The target is a DUF892 family protein from Paenimyroides viscosum.

Target sequence: MEKNNSHSELEKFFLDALQDIYYAEGKIEESLAKIKQKATSEELQEAIEDHELVTKKQILRLEKVFKLLGEEAKKKKCDAIDGILKEVDEMVKSTKDGSMTRDVAIIIGSQKVEHYEIATYGGLVQIAITLGHEKVADLLETTLDEEEETDYLLTEIAEEHVNFEAAEE

Starting nanobody, numbered sequentially along the chain: EVQLVESGGGLVQPGGSLRLSCAASGFDIINHAMSWVRQAPGKGLEWVSYIGGRRGSTNYADSVKGRFTISRDNSKNTLYLQMNSLRAEDTASYYCARGFAASGLFRVWGQGTLVTVSS

The two are predicted to dock like this:
Amino acid sequence: MEKNNSHSELEKFFLDALQDIYYAEGKIEESLAKIKQKATSEELQEAIEDHELVTKKQILRLEKVFKLLGEEAKKKKCDAIDGILKEVDEMVKSTKDGSMTRDVAIIIGSQKVEHYEIATYGGLVQIAITLGHEKVADLLETTLDEEEETDYLLTEIAEEHVNFEAAEE
Amino acid sequence: EVQLVESGGGLVQPGGSLRLSCAASGFDIINHAMSWVRQAPGKGLEWVSYIGGRRGSTNYADSVKGRFTISRDNSKNTLYLQMNSLRAEDTASYYCARGFAASGLFRVWGQGTLVTVSS
């Protein structure tokens, strides 16, 4: 029954943006799996491990969003996330293995990813509300809340000790 | 040290009300997502509700929506769960936790407070 819905310009934009972030979440999950093995601080390792699990659930949540909209769960290449993740990899690679400076690089890189997601999901929640997709908006807001929590946790880890320890290296 | 301590549980009749409290120390609850989860005797954990950190957005399990209200008092660093129209199936140990049920992972949580709903 989805297919007779209006395909207003905003509805088309919304679907395209969902496909874009769906691609991005897959790439982020792959990146988190690799990065968790490079972190040295126990707190950072835990935060990355936790966020990897959250991201897996967020991918499933997006698939539920597509189902609720009556749309195929298609990925659309996201140049922005590809670029951010490439730079994260390069920044981490430029640091010494086992160093706290590598943890600093991981935190900065991870927070760039989080803020990309916060901006994206923040916009998508509002668009979903405007289009009357109440259940979809609730699902997207759950993801937004999760990304905001991860961003704050990473700031705490940096401020409490990682940056100070890196400065002594 | 990060700690969460629940209180306010007890025996209540069906249709009654209770307010649970969770005192947090070692971090500011305004900055974190906070959740209530429960475990009925012999059952697994069931997520009940969360309140988000930055925006204070709230969400509830379908089983409690309209009956339970999550809130916080940032000046007291305390999370609350107001439980109204209680039913026998609400009988459980109630835990507060930092984080989200969607992750299925809570690294910081309390020892729980028992709520018994019985005639």
């Amino acid at each position: 029954m989805e297919k007779n819905n209006s395909h207003s310009e905003l509805e088309k934009f919304f679907l395209d943006a969902l496909q874009d972030i769906y691609y991005a979440e897959g790439k982020i999950e792959e990146s988190l799996a690799k990065i968790k093995q490079k972190a040295t601080s126990e707190e950072l390792q835990e935060a990355i491990e936790d966020h990897e699990l959250v991201t897996k659930k967020q991918i499933l949540r997006l698939e539920k969003v597509f189902k609720l909209l009556g749309e195929e769960a298609k990925k659309k290449k996201c140049d922005a996330i590809d670029g951010i993740l490439k730079e994260v990899d390069e920044m981490v690679k430029s640091t010494k293995d086992g160093s706290m400076t590598r943890d600093v690089a991981i935190i900065i890189g991870s927070q760039k990813v989080e803020h990309y997601e916060i901006a994206t999901y923040g916009g998508l929640v509002q668009i979903a509300i405007t289009l009357g997709h109440e259940k979809v908006a609730d699902l997207l807001e759950t993801t937004l809340d999760e990304e905001e929590e991860t961003d704050y946790l990473l700031t705490e880890i940096a401020e409490e000790h990682v940056n100070f320890e890196a400065a002594e290296e | 040290e990060v700690q969460l301590v629940e209180s306010g549980g007890g025996l209540v009749q069906p249709g009654g009300s209770l307010r649970l409290s969770c005192a947090a120390s070692g971090f500011d609850i305004i900055n974190h997502a906070m959740s209530w989860v429960r475990q009925a005797p012999g059952k697994g954990l069931e997520w009940v509700s969360y309140i988000g950190g930055r925006r204070g957005s709230t969400n509830y399990a379908d089983s409690v929506k309209g009956r339970f209200t999550i809130s916080r008092d940032n000046s007291k660093n305390t999370l609350y769960l107001q439980m109204n129209s209680l039913r026998a199936e609400d009988t459980a140990s109630y835990y507060c936790a930092r984080g989200f049920a969607a992750s299925g992972l809570f690294r910081v949580w309390g020892q729980g407070t028992l709520v018994t709903v019985s005639s």

All structures and binding changes here are computed predictions, not measurements.

In this binder, the CDR2 edit S57R is predicted to boost binding. Serine packs against target E141 and hydrogen-bonds to D145. Arginine forms salt bridges with both and with D138, and hydrogen-bonds to T142 and the D138 backbone. A long, positive side chain appears to suit this acidic helix face. The mutant becomes the running best.

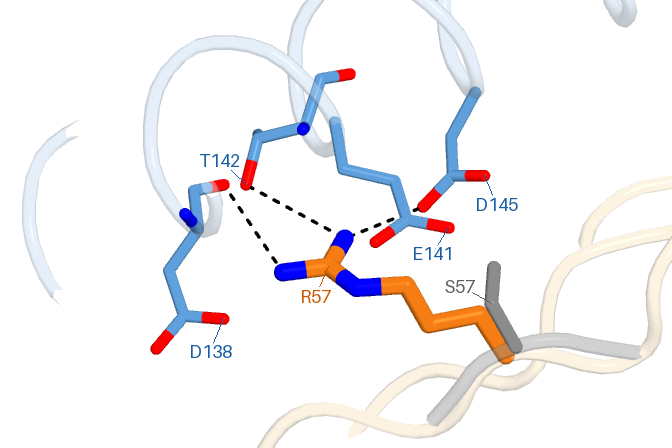
S57R with target D138, E141, T142 and D145, showing the old side chain in gray, the new in orange and target residues in blue. These views use one predicted model apiece and draw its polar contacts as dashes; a bond that most other predictions lack is treated as absent in the text.

With R57T in place, predicted binding is much weaker than for the running best. Threonine only grazes target E141 and D145, probably lacking the reach and charge to replace arginine's salt bridges. R57 stays.

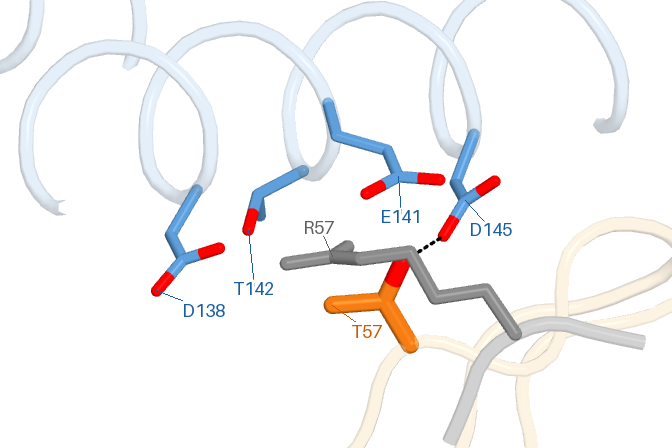
R57T with target D138, E141, T142 and D145.

In the event of H32R/R57Q/L105D, affinity is expected to fall sharply. No reliable complex emerges, so the new contacts are unknown. The edits remove the CDR1 histidine that hydrogen-bonds to target E149 and E156, neutralize binder position 57, and put a CDR3 acid near target D50. Any could contribute, and none is kept.

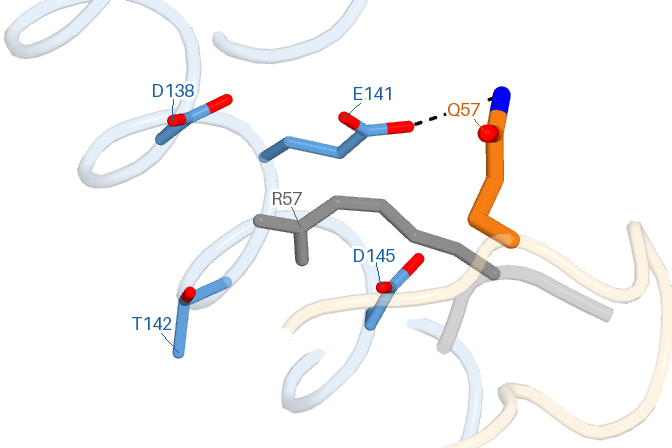
R57Q with target D138, E141, T142 and D145.

For N31L/R55K/N59H, the computed result is a large loss of binding relative to the running best, with the binder's placement uncertain. Before the edits, binder N31 hydrogen-bonds to target Y152, R55 forms salt bridges with target E141, D145 and E148, and N59 brushes target T142. Lysine preserves the charge at 55, but its effect cannot be separated from the others. All three are dropped.

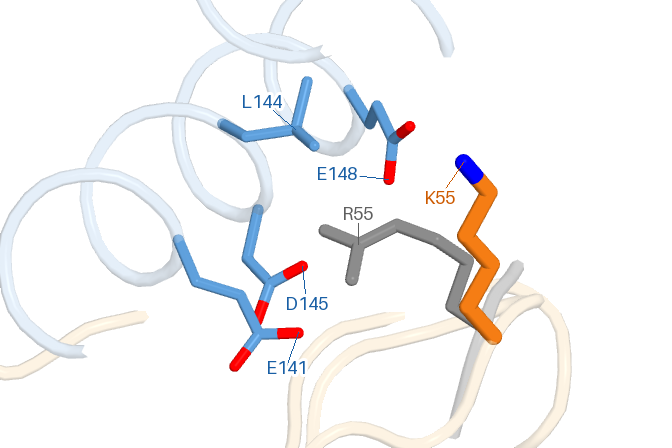
R55K with target E141, L144, D145 and E148.

R55Q, when placed in the running best, shifts predicted binding very unfavorably and leaves no dependable binding geometry. This single edit isolates the CDR2 arginine, which lies against target L144 while pairing with E141, D145 and E148. Neutral glutamine cannot form those salt bridges, a likely reason for the loss. R55 stays.

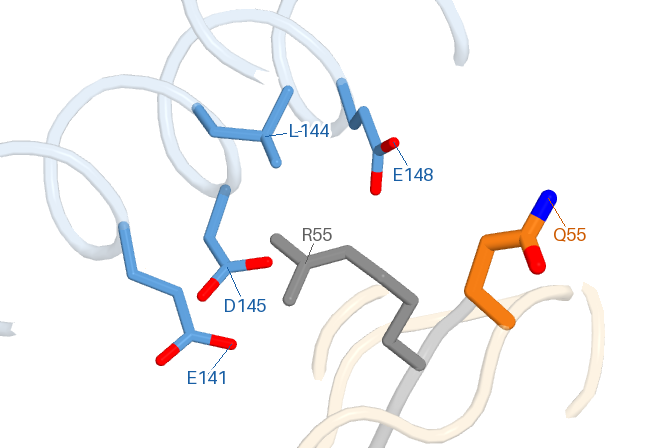
R55Q with target E141, L144, D145 and E148.

In this binder, R55E/G104V/R107K is predicted to reduce binding greatly, and the complex cannot be placed with confidence. Glutamate at 55 would face the acids that arginine pairs with. In CDR3, G104 has no steady target contact to lose, whereas R107 forms salt bridges with target E46, E49 and D50. Charge repulsion is plausible, though not isolated here. The mutant is discarded.

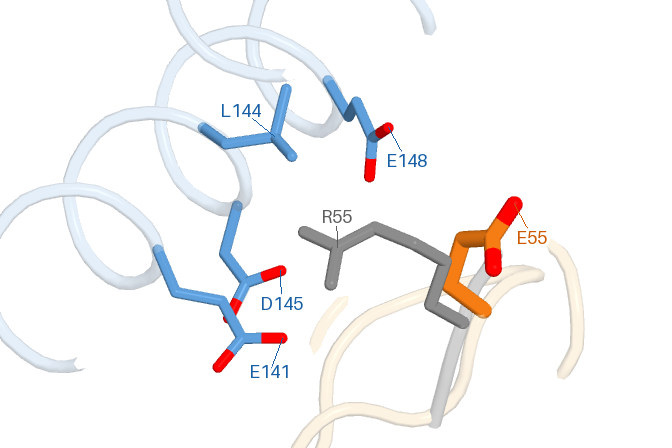
R55E with target E141, L144, D145 and E148.

With Y50F in place, modelled binding is far weaker than for the running best. This CDR2 tyrosine hydrogen-bonds to target D145, which phenylalanine hardly reaches, and binder R57 also loses its bond to the target D138 backbone. A polar tip seems preferable beside these acids. Y50 stays.

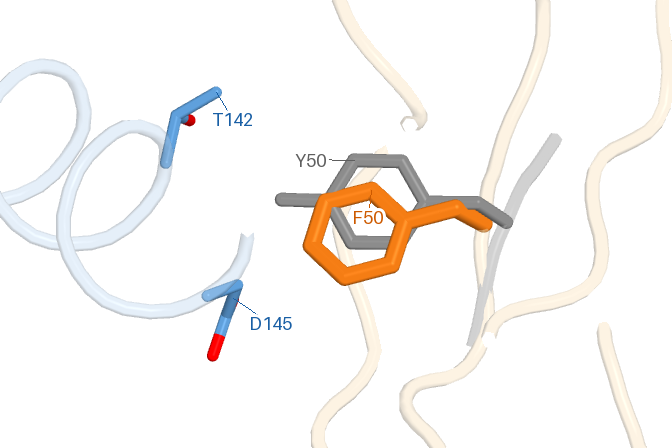
Y50F with target T142 and D145.

In the event of R57P, affinity will probably drop steeply, and the prediction settles on no clear arrangement. Proline cannot reproduce arginine's bonds to target D138, E141, T142 and D145, and it may also distort CDR2. The edit is dropped.

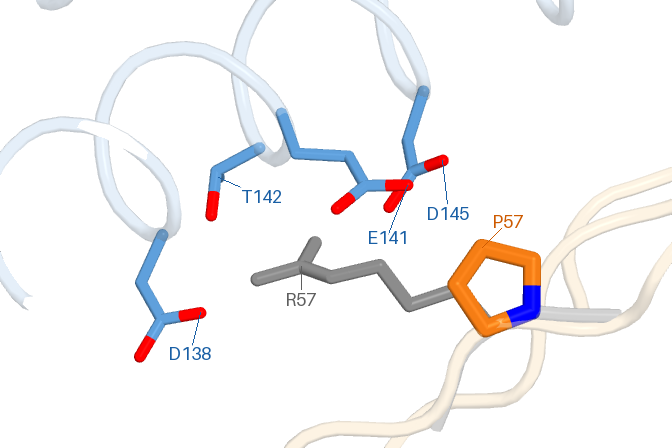
R57P, laid onto the earlier design's pose, with target D138, E141, T142 and D145.

For the CDR1 edit A33G, the predicted result is a gain in binding over the running best. Glycine keeps the backbone hydrogen bond to target E149 but gives up alanine's packing against it. Binder H32 lets go of that glutamate, the G53 backbone bonds to it, and Y50 switches to it from target D145. Binder F100 also gains contact with target V54. Removing the methyl may let E149 settle between the loops. A33G joins S57R in the running best.

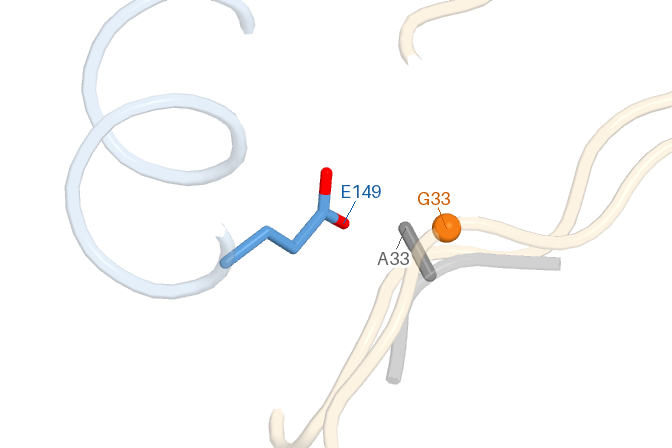
A33G with target E149.

H32Y/Y50K/S103V, when placed in the running best, shifts predicted binding favorably. Y32 keeps the hydrogen bond to target E156 and adds packing against it and L153. K50 loses the bond to target E149 and only skims D145, though its charge may suit the acidic surroundings. In CDR3, V103 gives up serine's bond to target E146, retains contact with V54 and adds K57. Binder R57 loses its bond to target T142. No single edit can take the credit, and all three carry forward.

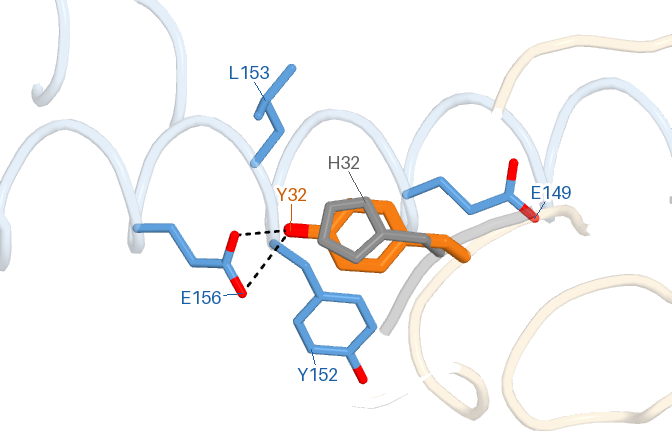
H32Y with target E149, Y152, L153 and E156.

In this binder, G33F/R57K/F100Y is predicted to reduce binding severely. K57 retains the salt bridges to target D138 and E141, and Y100 trades packing on target E146 for E149 and a hydrogen bond to T150. F33 presses against target D145 and E146, while binder G53 loses its backbone bond to target E149. Crowding at 33 would fit the earlier preference for glycine, but remains an inference. None is kept.

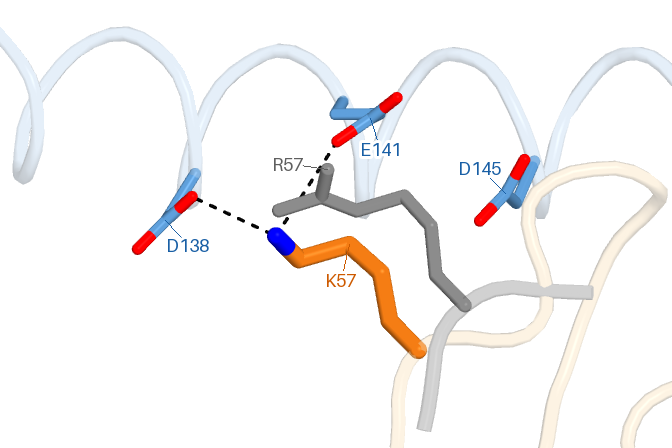
R57K with target D138, E141 and D145.

With G99N in place, computed binding is much weaker than for the running best. Either residue at this CDR3 position only grazes target E149. However, neighboring F100 moves from target V54 and E146 to D50 and L153, and binder R54 stops packing against target Y152. Glycine probably permits a loop shape that asparagine disturbs, and it stays.

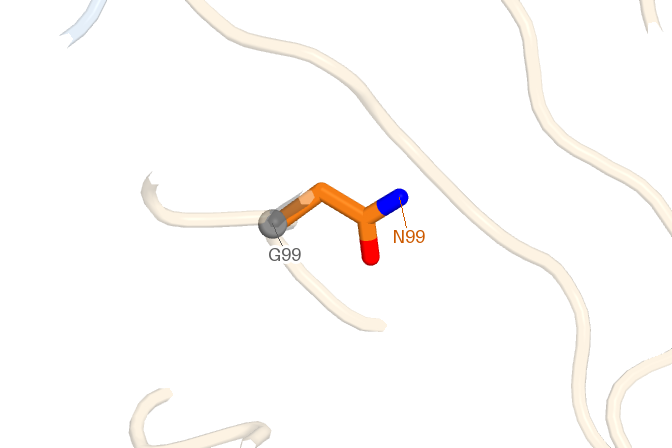
G99N, with no target residue close enough to be drawn.

In the event of G53R, affinity is expected to decrease. The CDR2 arginine packs against target E148 and E149 and bonds to the E148 backbone, but forms no salt bridge. Glycine's backbone bond to E149 disappears, as does the packing of binder R54 on target Y152. Added positive charge apparently does not compensate for the altered fit. G53 stays.

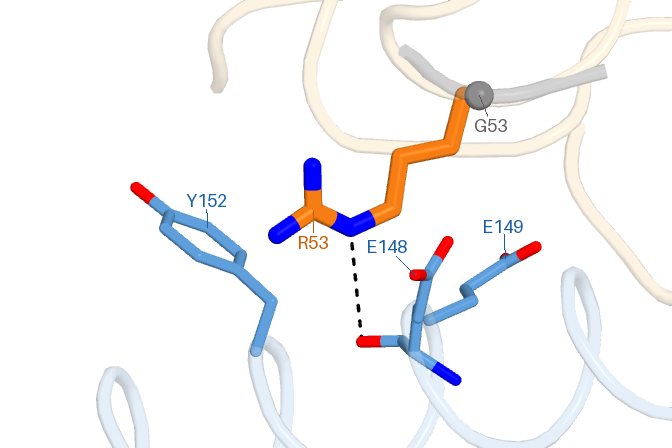
G53R with target E148, E149 and Y152.

For Y32H, predicted binding comes out about level with the running best. Histidine still packs against target L153 and hydrogen-bonds to E156, losing only the packing on E156. Either polar ring seems adequate, which suggests that the earlier triple mutant owes its gain mainly to Y50K, S103V or both. Y32 stays.

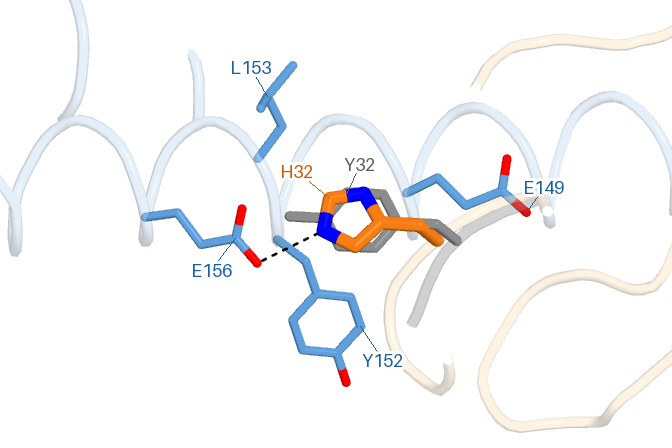
Y32H with target E149, Y152, L153 and E156.

R98Y, when placed in the running best, shifts modelled binding strongly for the worse. The arginine at the base of CDR3 only brushes target L153 and E156, and tyrosine makes no lasting contact. Binder R107, meanwhile, loses its packing and salt bridge with target E46. R98 may support the loop or contribute useful charge, and it is retained.

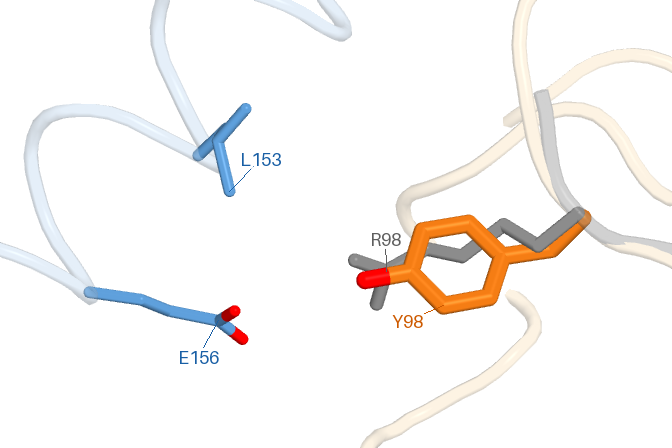
R98Y with target L153 and E156.

In this binder, L105F is predicted to reduce binding substantially. Leucine rests against target D50, whereas phenylalanine rests against L53. Binder F100 adds contacts with target E149 and T150, and A102 replaces V103 against target K57. The larger ring may reposition CDR3, but the contacts do not clearly explain the loss. L105 stays.

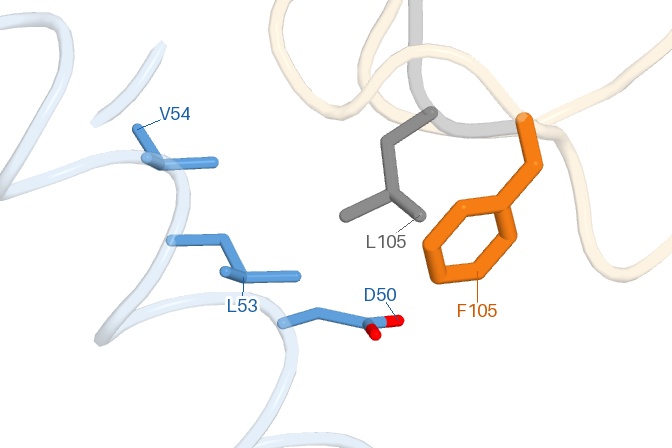
L105F with target D50, L53 and V54.

With R55Y/F100W/R107Y in place, predicted binding is far weaker than for the running best. W100 extends its packing to target E149, T150 and L153, and binder R98 gains a salt bridge to target E156. But Y55 merely packs against target E148, and Y107 leaves target E46 and D50 for L153. Losing both arginines' salt bridges probably outweighs the added packing, although the edits are not separated. The mutant is discarded.

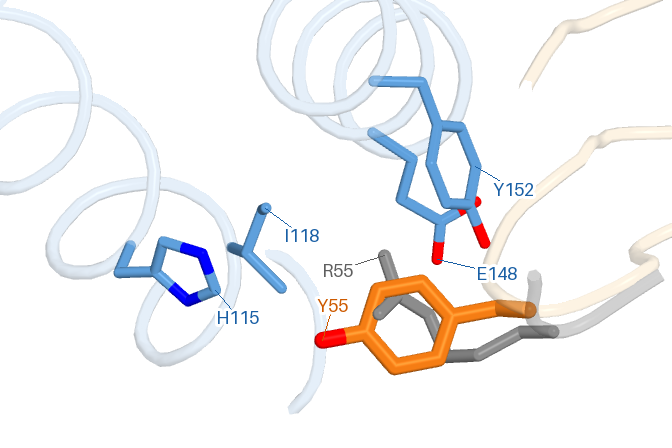
R55Y, with the old binder laid onto the new pose, beside target H115, I118, E148 and Y152.

The overall best carries H32Y/A33G/Y50K/S57R/S103V. It is predicted to bind far better than the start, with a confidently modelled interface.

Final sequence: EVQLVESGGGLVQPGGSLRLSCAASGFDIINYGMSWVRQAPGKGLEWVSKIGGRRGRTNYADSVKGRFTISRDNSKNTLYLQMNSLRAEDTASYYCARGFAAVGLFRVWGQGTLVTVSS

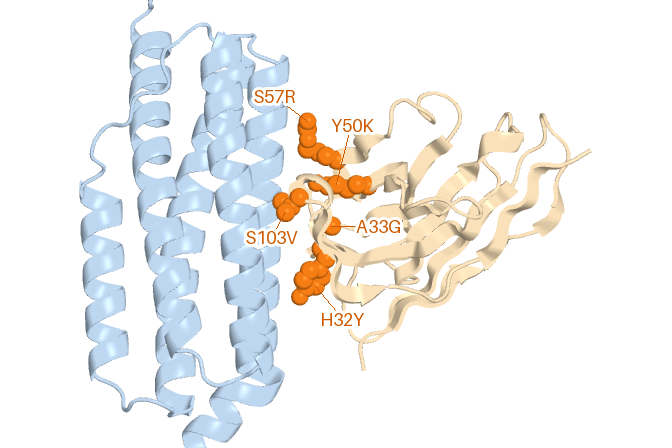
The final complex, with the target in pale blue, the binder in pale orange and side chains that differ from the start as orange spheres.

On this acidic helical surface, the predictions favor well-placed arginines: binder R55 against target E141, D145 and E148, and R57 against target D138 and E141. Binder R107 pairs with target E46 and D50, though it is never edited alone. They also favor glycine at binder 33 and 53, whose backbones bond to target E149, and a polar ring at 32 for target L153 and E156. Binder N31 and R54 cover target Y152, while F100, V103 and L105 pack along the target helix bearing D50, V54 and K57. CDR3 fares best with R98 and G99 intact. The predictions disfavor neutralizing binder 55 or 57, a wholly nonpolar ring at 50, and extra bulk at 33, 53, 99 or 105, even where it brings new contacts.